# Nanobody swaps against an archaeal Roadblock/LC7 domain-containing protein

The target, a Roadblock/LC7 domain-containing protein from Archaea: MKFTTARLCGGKALMAISSDELSIDTEAAARYMESQGCAVTQADDMMAVFQWNGMEVTLYRQGKVMFFPLEDKALCIRYATEMLESLEHALP

The starting nanobody, numbered sequentially along its chain: EVQLVESGGGLVQPGRSLTLSCAASGFTLSYALMGWYRQAPGKQRELVAAIADDIPMYADSVKGRFTISRDNAKNSIYLQMNSLRPEDTALYYCAALIFGESQFYWGQGTQVTVSS

Structure prediction before any mutation:
Amino acid sequence: MKFTTARLCGGKALMAISSDELSIDTEAAARYMESQGCAVTQADDMMAVFQWNGMEVTLYRQGKVMFFPLEDKALCIRYATEMLESLEHALP
Amino acid sequence: EVQLVESGGGLVQPGRSLTLSCAASGFTLSYALMGWYRQAPGKQRELVAAIADDIPMYADSVKGRFTISRDNAKNSIYLQMNSLRPEDTALYYCAALIFGESQFYWGQGTQVTVSS
Repeated sequence: MKFTTARLCGGKALMAISSDELSIDTEAAARYMESQGCAVTQADDMMAVFQWNGMEVTLYRQGKVMFFPLEDKALCIRYATEMLESLEHALP
Repeated sequence: EVQLVESGGGLVQPGRSLTLSCAASGFTLSYALMGWYRQAPGKQRELVAAIADDIPMYADSVKGRFTISRDNAKNSIYLQMNSLRPEDTALYYCAALIFGESQFYWGQGTQVTVSS
């Protein structure tokens, strides 16, 4: 899975943008993250917002993942890959 | 104090256009995910469009008809709604997630009614 990155929030946040067109079940992802002990702020059919690995994460259905705070692009790609692979295996 | 004030709602005929505005105060748009949600009677509130910096996202039901935009100088976001349908009838809310606060702020809503 390949990503590009975009800087947001004056450089304090990073978004990983999947090169593949994805359709992630964001509500199921939020339930899974909650089952793993992550606090969930919001979930709807377009996005889920939760705490993960010390960061505020916003997961979009189309395969964008935003991390705050995060400034390291290599970590951003690693975290997005880890998260989306975990979701692929854990969700139907 | 964070405030979100929507405007621009109204009664319009099917196929027409309408522009909603949301003026934000108490924070700068570049530090937030901004969005438009809508809720029709008897239905769950749903995300219509969101924007972080210059990156928009849309629900499939509005993609190609609605455009979210922002104006940093006015600290405002907009929703341009074209080709309106009766099923777009709803109370439209402006929402903000200020990065790091882990909570959403909501406006009072502006009513859009699409009817002949």

All structures and changes in binding here were predictions, not measurements.

## The three CDR loops

Step 1 scored the A52V variant; the predicted effect was inconsequential. In CDR2, alanine had only grazed target L8, whereas valine rested against target L8 and M66, and binder D53 gained a hydrogen bond to the backbone of target C9. The closer fit brought no clear benefit, so the starting design stayed.

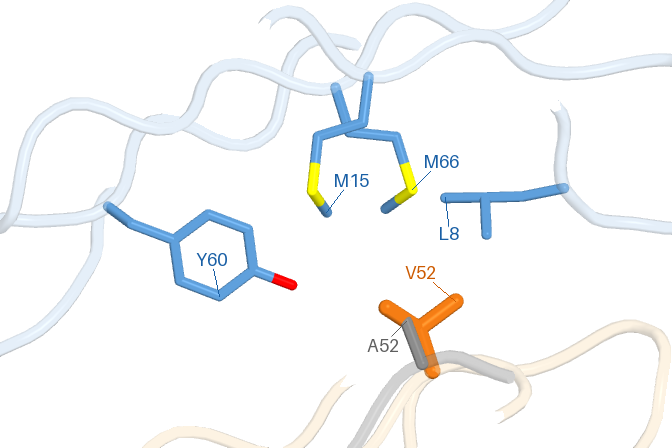
A52V, with the old side chain in gray, the new one in orange and target L8, M15, Y60 and M66 in blue. The close-ups each come from a single predicted structure, whose polar contacts are dashed; the text goes by what most predictions agree on, which may be fewer bonds.

With L33W, L97R and S102L in step 2, the binder was predicted to hold the target far less tightly. L33 in CDR1 had lain against target M47 and L97 in CDR3 against target V49, while S102 had hydrogen-bonded to target Q51 and E56. The variant could not be placed reliably and was dropped. Crowding, a charge beside nonpolar residues or the lost hydroxyl could each have been responsible.

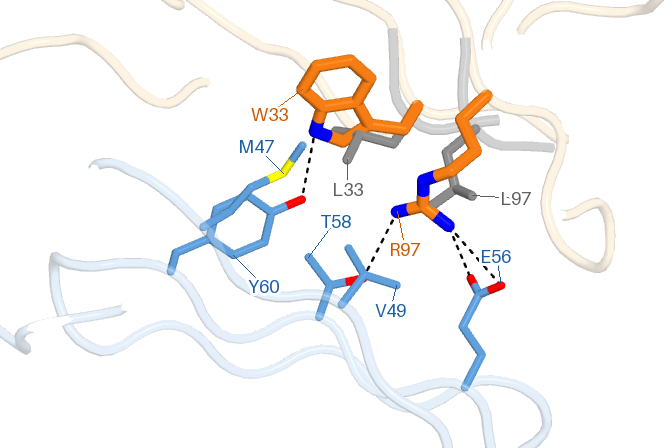
L97R and L33W with target M47, V49, E56, T58 and Y60.

Following Y31F, L33V and G100A in step 3, the modelled complex showed greatly impaired binding. In CDR1, residue 31 still met target C9, but residue 33 exchanged target M47 for M66. In CDR3, A100 touched target F68 and lacked glycine's backbone hydrogen bond to target E56. Glycine may allow a loop shape that alanine resists, though no swap was isolated. None was kept.

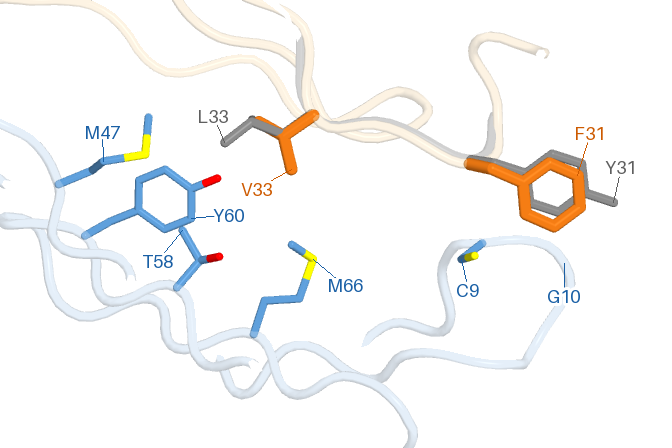
L33V and Y31F with target C9, G10, M47, T58, Y60 and M66.

In step 4, the Y31D and Q103K form was predicted to perform better against the target than the best design so far. Aspartate in CDR1 gave up most of tyrosine's contact with target C9, and residue 103 in CDR3 only brushed target T41 before and after. These contacts did not explain the gain. Both swaps were carried forward.

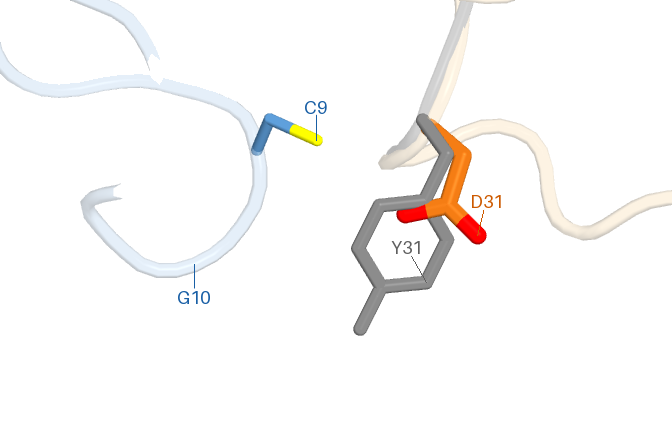
Y31D with target C9 and G10.

Step 5 scored the D31I and L97F variant; the prediction was strongly detrimental. Isoleucine restored contact with target C9, and phenylalanine reached target E56 as well as V49. The ring may have crowded that part of the target's strands, or losing the aspartate may have mattered. Both swaps were discarded despite the added contact.

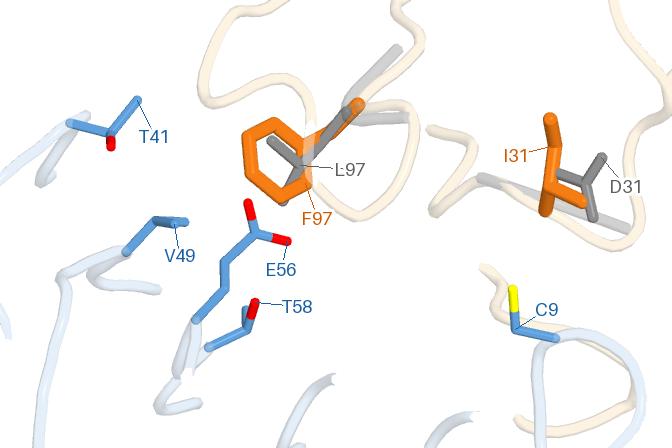
L97F and D31I with target C9, T41, V49, E56 and T58.

With K103R in step 6, the binder was expected to hold the target about as tightly. Arginine, like lysine, hardly reached target T41, so one positive side chain replaced another at the edge of the interface. Lysine stayed.

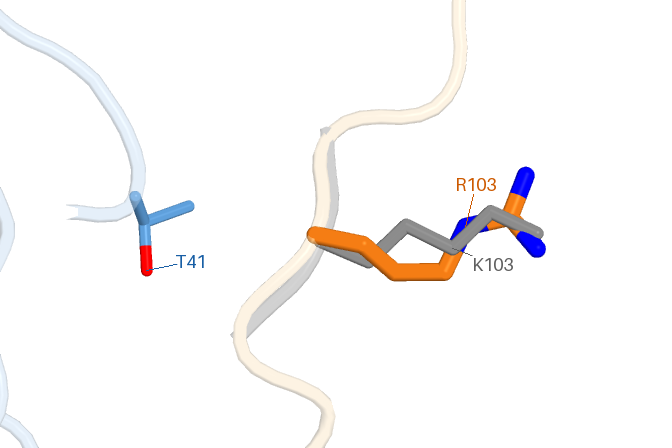
K103R with target T41.

## CDR2 and the CDR3 contacts with the target's strands

Following D53S, Y58F and F99L in step 7, the complex showed impaired predicted binding. In CDR2, residues 52 and 53 drew back from target L8, and residue 58 lost its backbone hydrogen bond to target Q62. In CDR3, leucine kept target C9 and F68 but no longer reached M66. Any of these losses could have contributed, and the swaps were dropped.

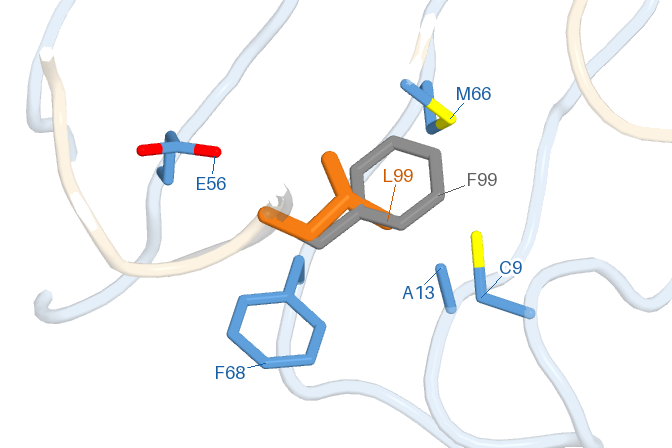
F99L with target C9, A13, E56, M66 and F68.

In step 8, the M57G form was computed to perform worse than the best design so far. This CDR2 methionine had lain against target Y60 and K64, while glycine only skimmed target M46. Binder L47 gained target D44, but binder L33, A52 and Y58 lost their contacts with target Y60, L8 and Q62, respectively. Removing the side chain probably left a gap and loosened the loop, so methionine stayed.

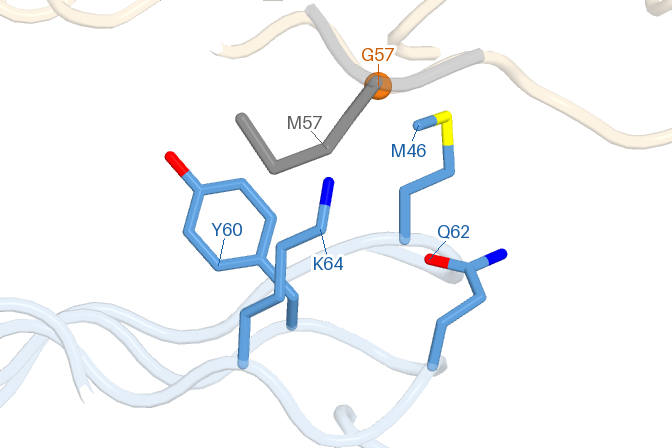
M57G with target M46, Y60, Q62 and K64.

Step 9 scored the A52V and F99T variant; the computed effect was strongly detrimental. V52 reproduced the contacts seen in step 1. Threonine kept target F68 but lost C9 and M66, and binder F104 lost target V49. Since A52V alone had been neutral, F99T was the likely cause: a short, polar side chain seemed unable to cover this nonpolar patch. The variant was set aside.

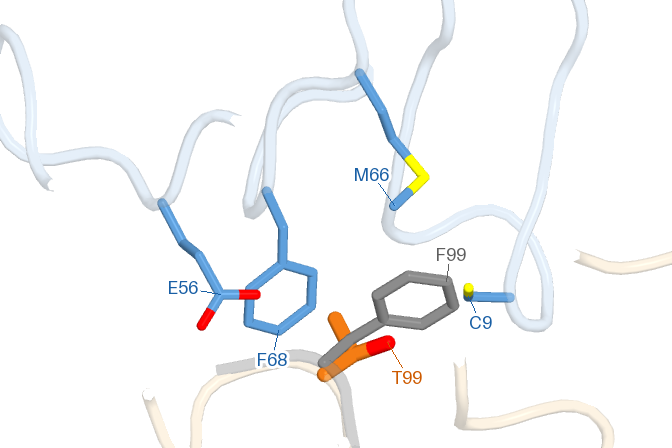
F99T with target C9, E56, M66 and F68.

With D53K in step 10, the modelled binder appeared to hold the target about as tightly. Lysine stayed against target L8 and added a hydrogen bond to the backbone of target R7. Elsewhere, binder D31 gained target C9, binder M57 traded target K64 for M46, and binder A52 lost target L8. Gains and losses may have cancelled, and the sign of the charge seemed unimportant here. Aspartate was retained.

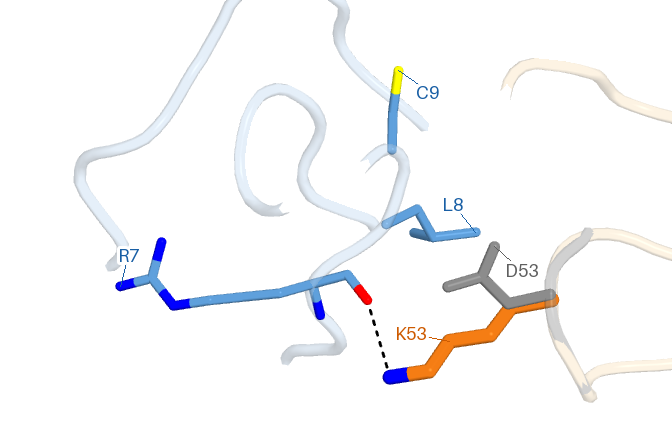
D53K with target R7, L8 and C9.

Following I98L, G100D and F104N in step 11, predicted binding was severely impaired. Among these CDR3 residues, I98 had only grazed target E56, G100 had made a backbone hydrogen bond to it, and F104 had covered target Q42, M47 and V49. No dependable model of the new complex emerged. An aspartate near that glutamate might be repelled, and asparagine lacks a ring's nonpolar surface, but both explanations remained guesses. Nothing was kept.

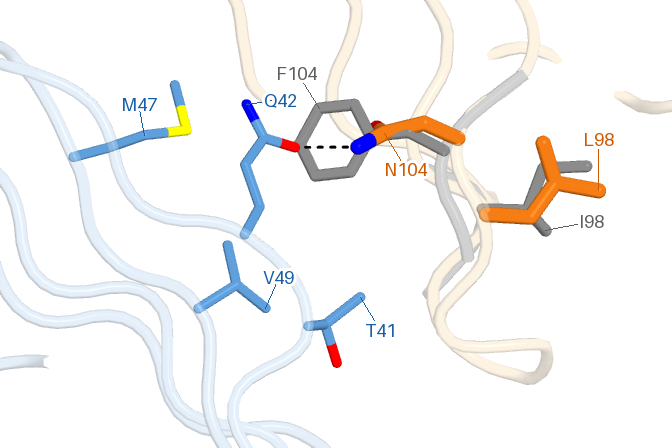
F104N and I98L with target T41, Q42, M47 and V49.

## Around target K64 and M66

In step 12, the S30W and I55V form was predicted to perform far worse than the best design so far. Residue 30 in CDR1 still hardly met target C9, and valine in CDR2 kept isoleucine's partners, target M15 and K64. The losses lay elsewhere: binder L33, M57 and Y58 parted from target Y60, K64 and Q62, respectively. Either swap might have shifted the loops, and the contacts did not show which. Both were dropped.

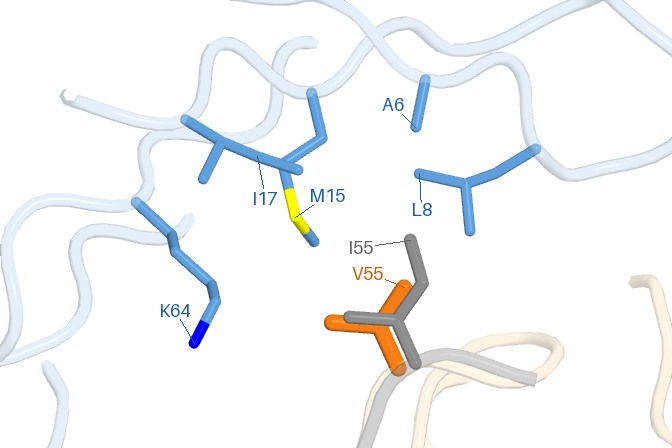
I55V with target A6, L8, M15, I17 and K64.

Step 13 scored the M57D variant; the predicted effect was beneficial. Aspartate stayed against target Y60 and formed a salt bridge with target K64, which methionine had merely touched. Binder L47 gained target D44, while binder L33, A52 and I55 lost target Y60, L8 and K64, respectively. The charge pair apparently outweighed those losses, a reading consistent with step 8, where glycine offered neither bulk nor charge. M57D was carried forward.

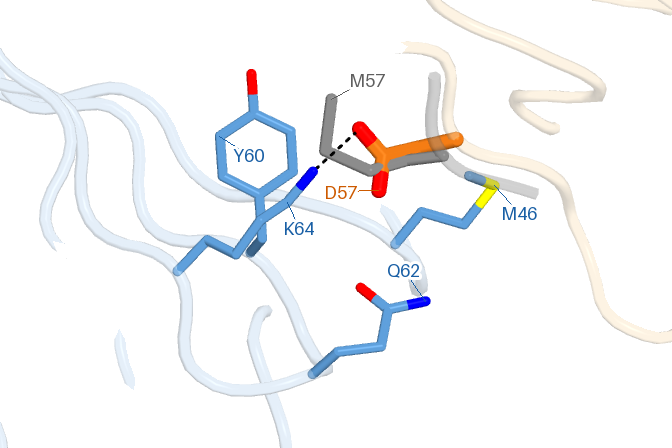
M57D with target M46, Y60, Q62 and K64.

With A52V, P56T and F99M in step 14, the binder was predicted to hold the target more tightly. V52 again met target L8 and M66, binder D53 hydrogen-bonded to the backbone of target C9, and binder I55 gained target L8. Binder residue 56 in CDR2 remained on the fringe of target K64. Unlike leucine or threonine, the long, flexible methionine kept phenylalanine's reach across target C9, M66 and F68. A52V had been neutral alone in an earlier design, and no single swap could be credited. All three were carried forward.

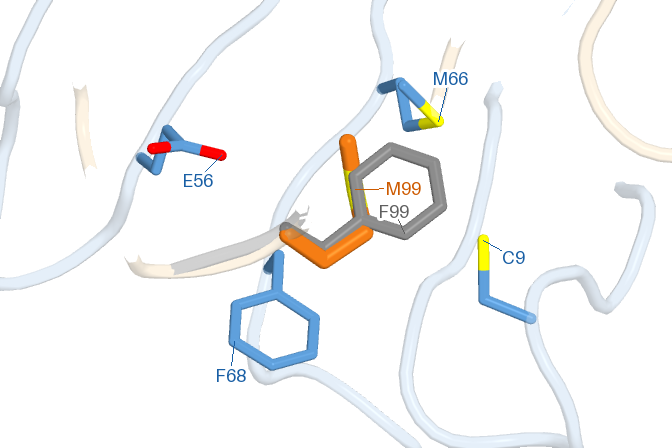
F99M with target C9, E56, M66 and F68.

Following the reversions D57M and K103Q in step 15, the modelled complex showed impaired binding. Methionine touched target Y60 and K64 without the salt bridge, and residue 103 still only brushed target T41. Binder L33 and I55 regained target Y60 and K64, and binder F104 traded target T41 for M47. Binder L47 lost target D44, and binder G100 lost its hydrogen bond to target E56. The result fitted a useful salt bridge, though K103Q may have contributed. Neither reversion was kept.

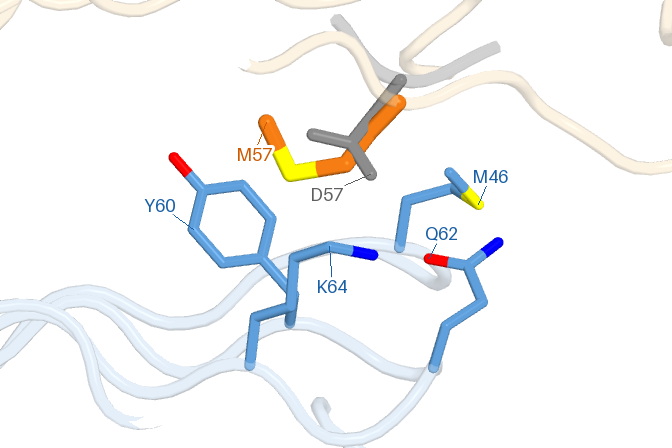
D57M with target M46, Y60, Q62 and K64.

In step 16, the T56E and K103H form was computed to perform on a par with the best design so far. The two positions scarcely reached target K64 and T41, respectively, before or after. Unlike binder D57, the new glutamate made no salt bridge, suggesting that an acid needs close placement to benefit from that lysine. The swaps were not adopted.

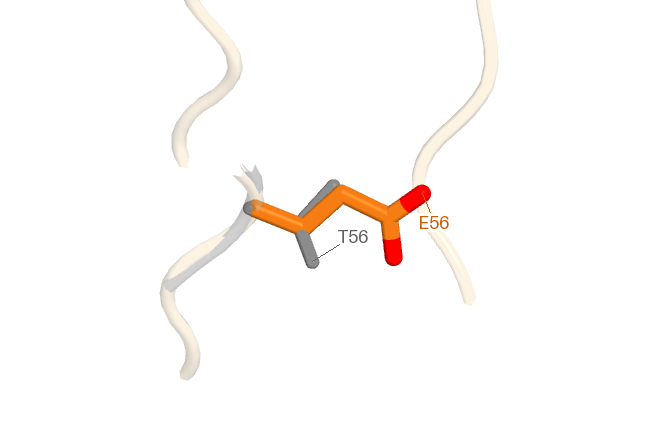
T56E, with no target residue near enough to be drawn.

## The whole interface

The best design overall came from step 14. It carried Y31D, A52V, P56T, M57D, F99M and Q103K, had a confidently modelled interface, and was predicted to bind far better than the start.

Its sequence: EVQLVESGGGLVQPGRSLTLSCAASGFTLSDALMGWYRQAPGKQRELVAAIVDDITDYADSVKGRFTISRDNAKNSIYLQMNSLRPEDTALYYCAALIMGESKFYWGQGTQVTVSS

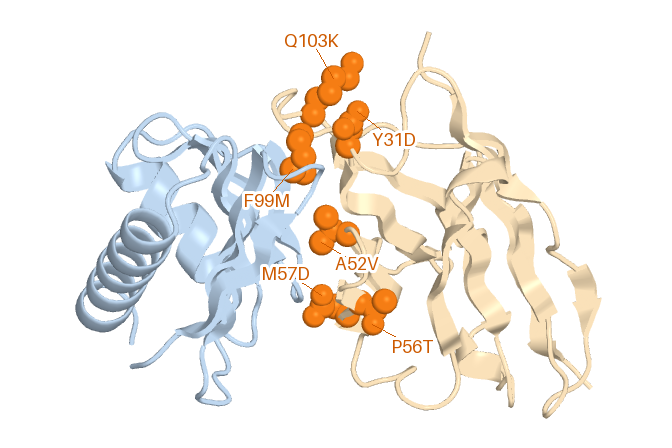
The final complex, with the target in pale blue, the binder in pale orange and the side chains that differ from the start as orange spheres.

The predictions favored nonpolar cover over the target's strands, joined by a well-placed charge. The clearest single gain was aspartate at binder position 57, paired with target K64 and resting on Y60. At binder position 99, they favored methionine or phenylalanine, which spanned target C9, M66 and F68. Binder V52 and I55 supplied branched nonpolar contact around target L8.

The best design also kept binder L33, L97 and F104 over the region of target M47 and V49, binder G100 hydrogen-bonded to target E56, and binder S102 to target Q51 and E56. These were only changed in groups, so their individual worth stayed uncertain. In the framework, Y37 hydrogen-bonded to target Q42 and D44, L47 lay on target D44, M46 and M47, and W106 met target Q42, but none was varied. Binder positions 53, 56 and 103 tolerated the charged or polar swaps of steps 6, 10 and 16.

The predictions disfavored glycine at binder position 57 and, probably, a short polar residue at 99. They also went against every combination that enlarged binder L97, replaced L33 or G100, or put a nonpolar residue at 31, and against S30W with I55V. Added contact alone was no guarantee of better predicted binding.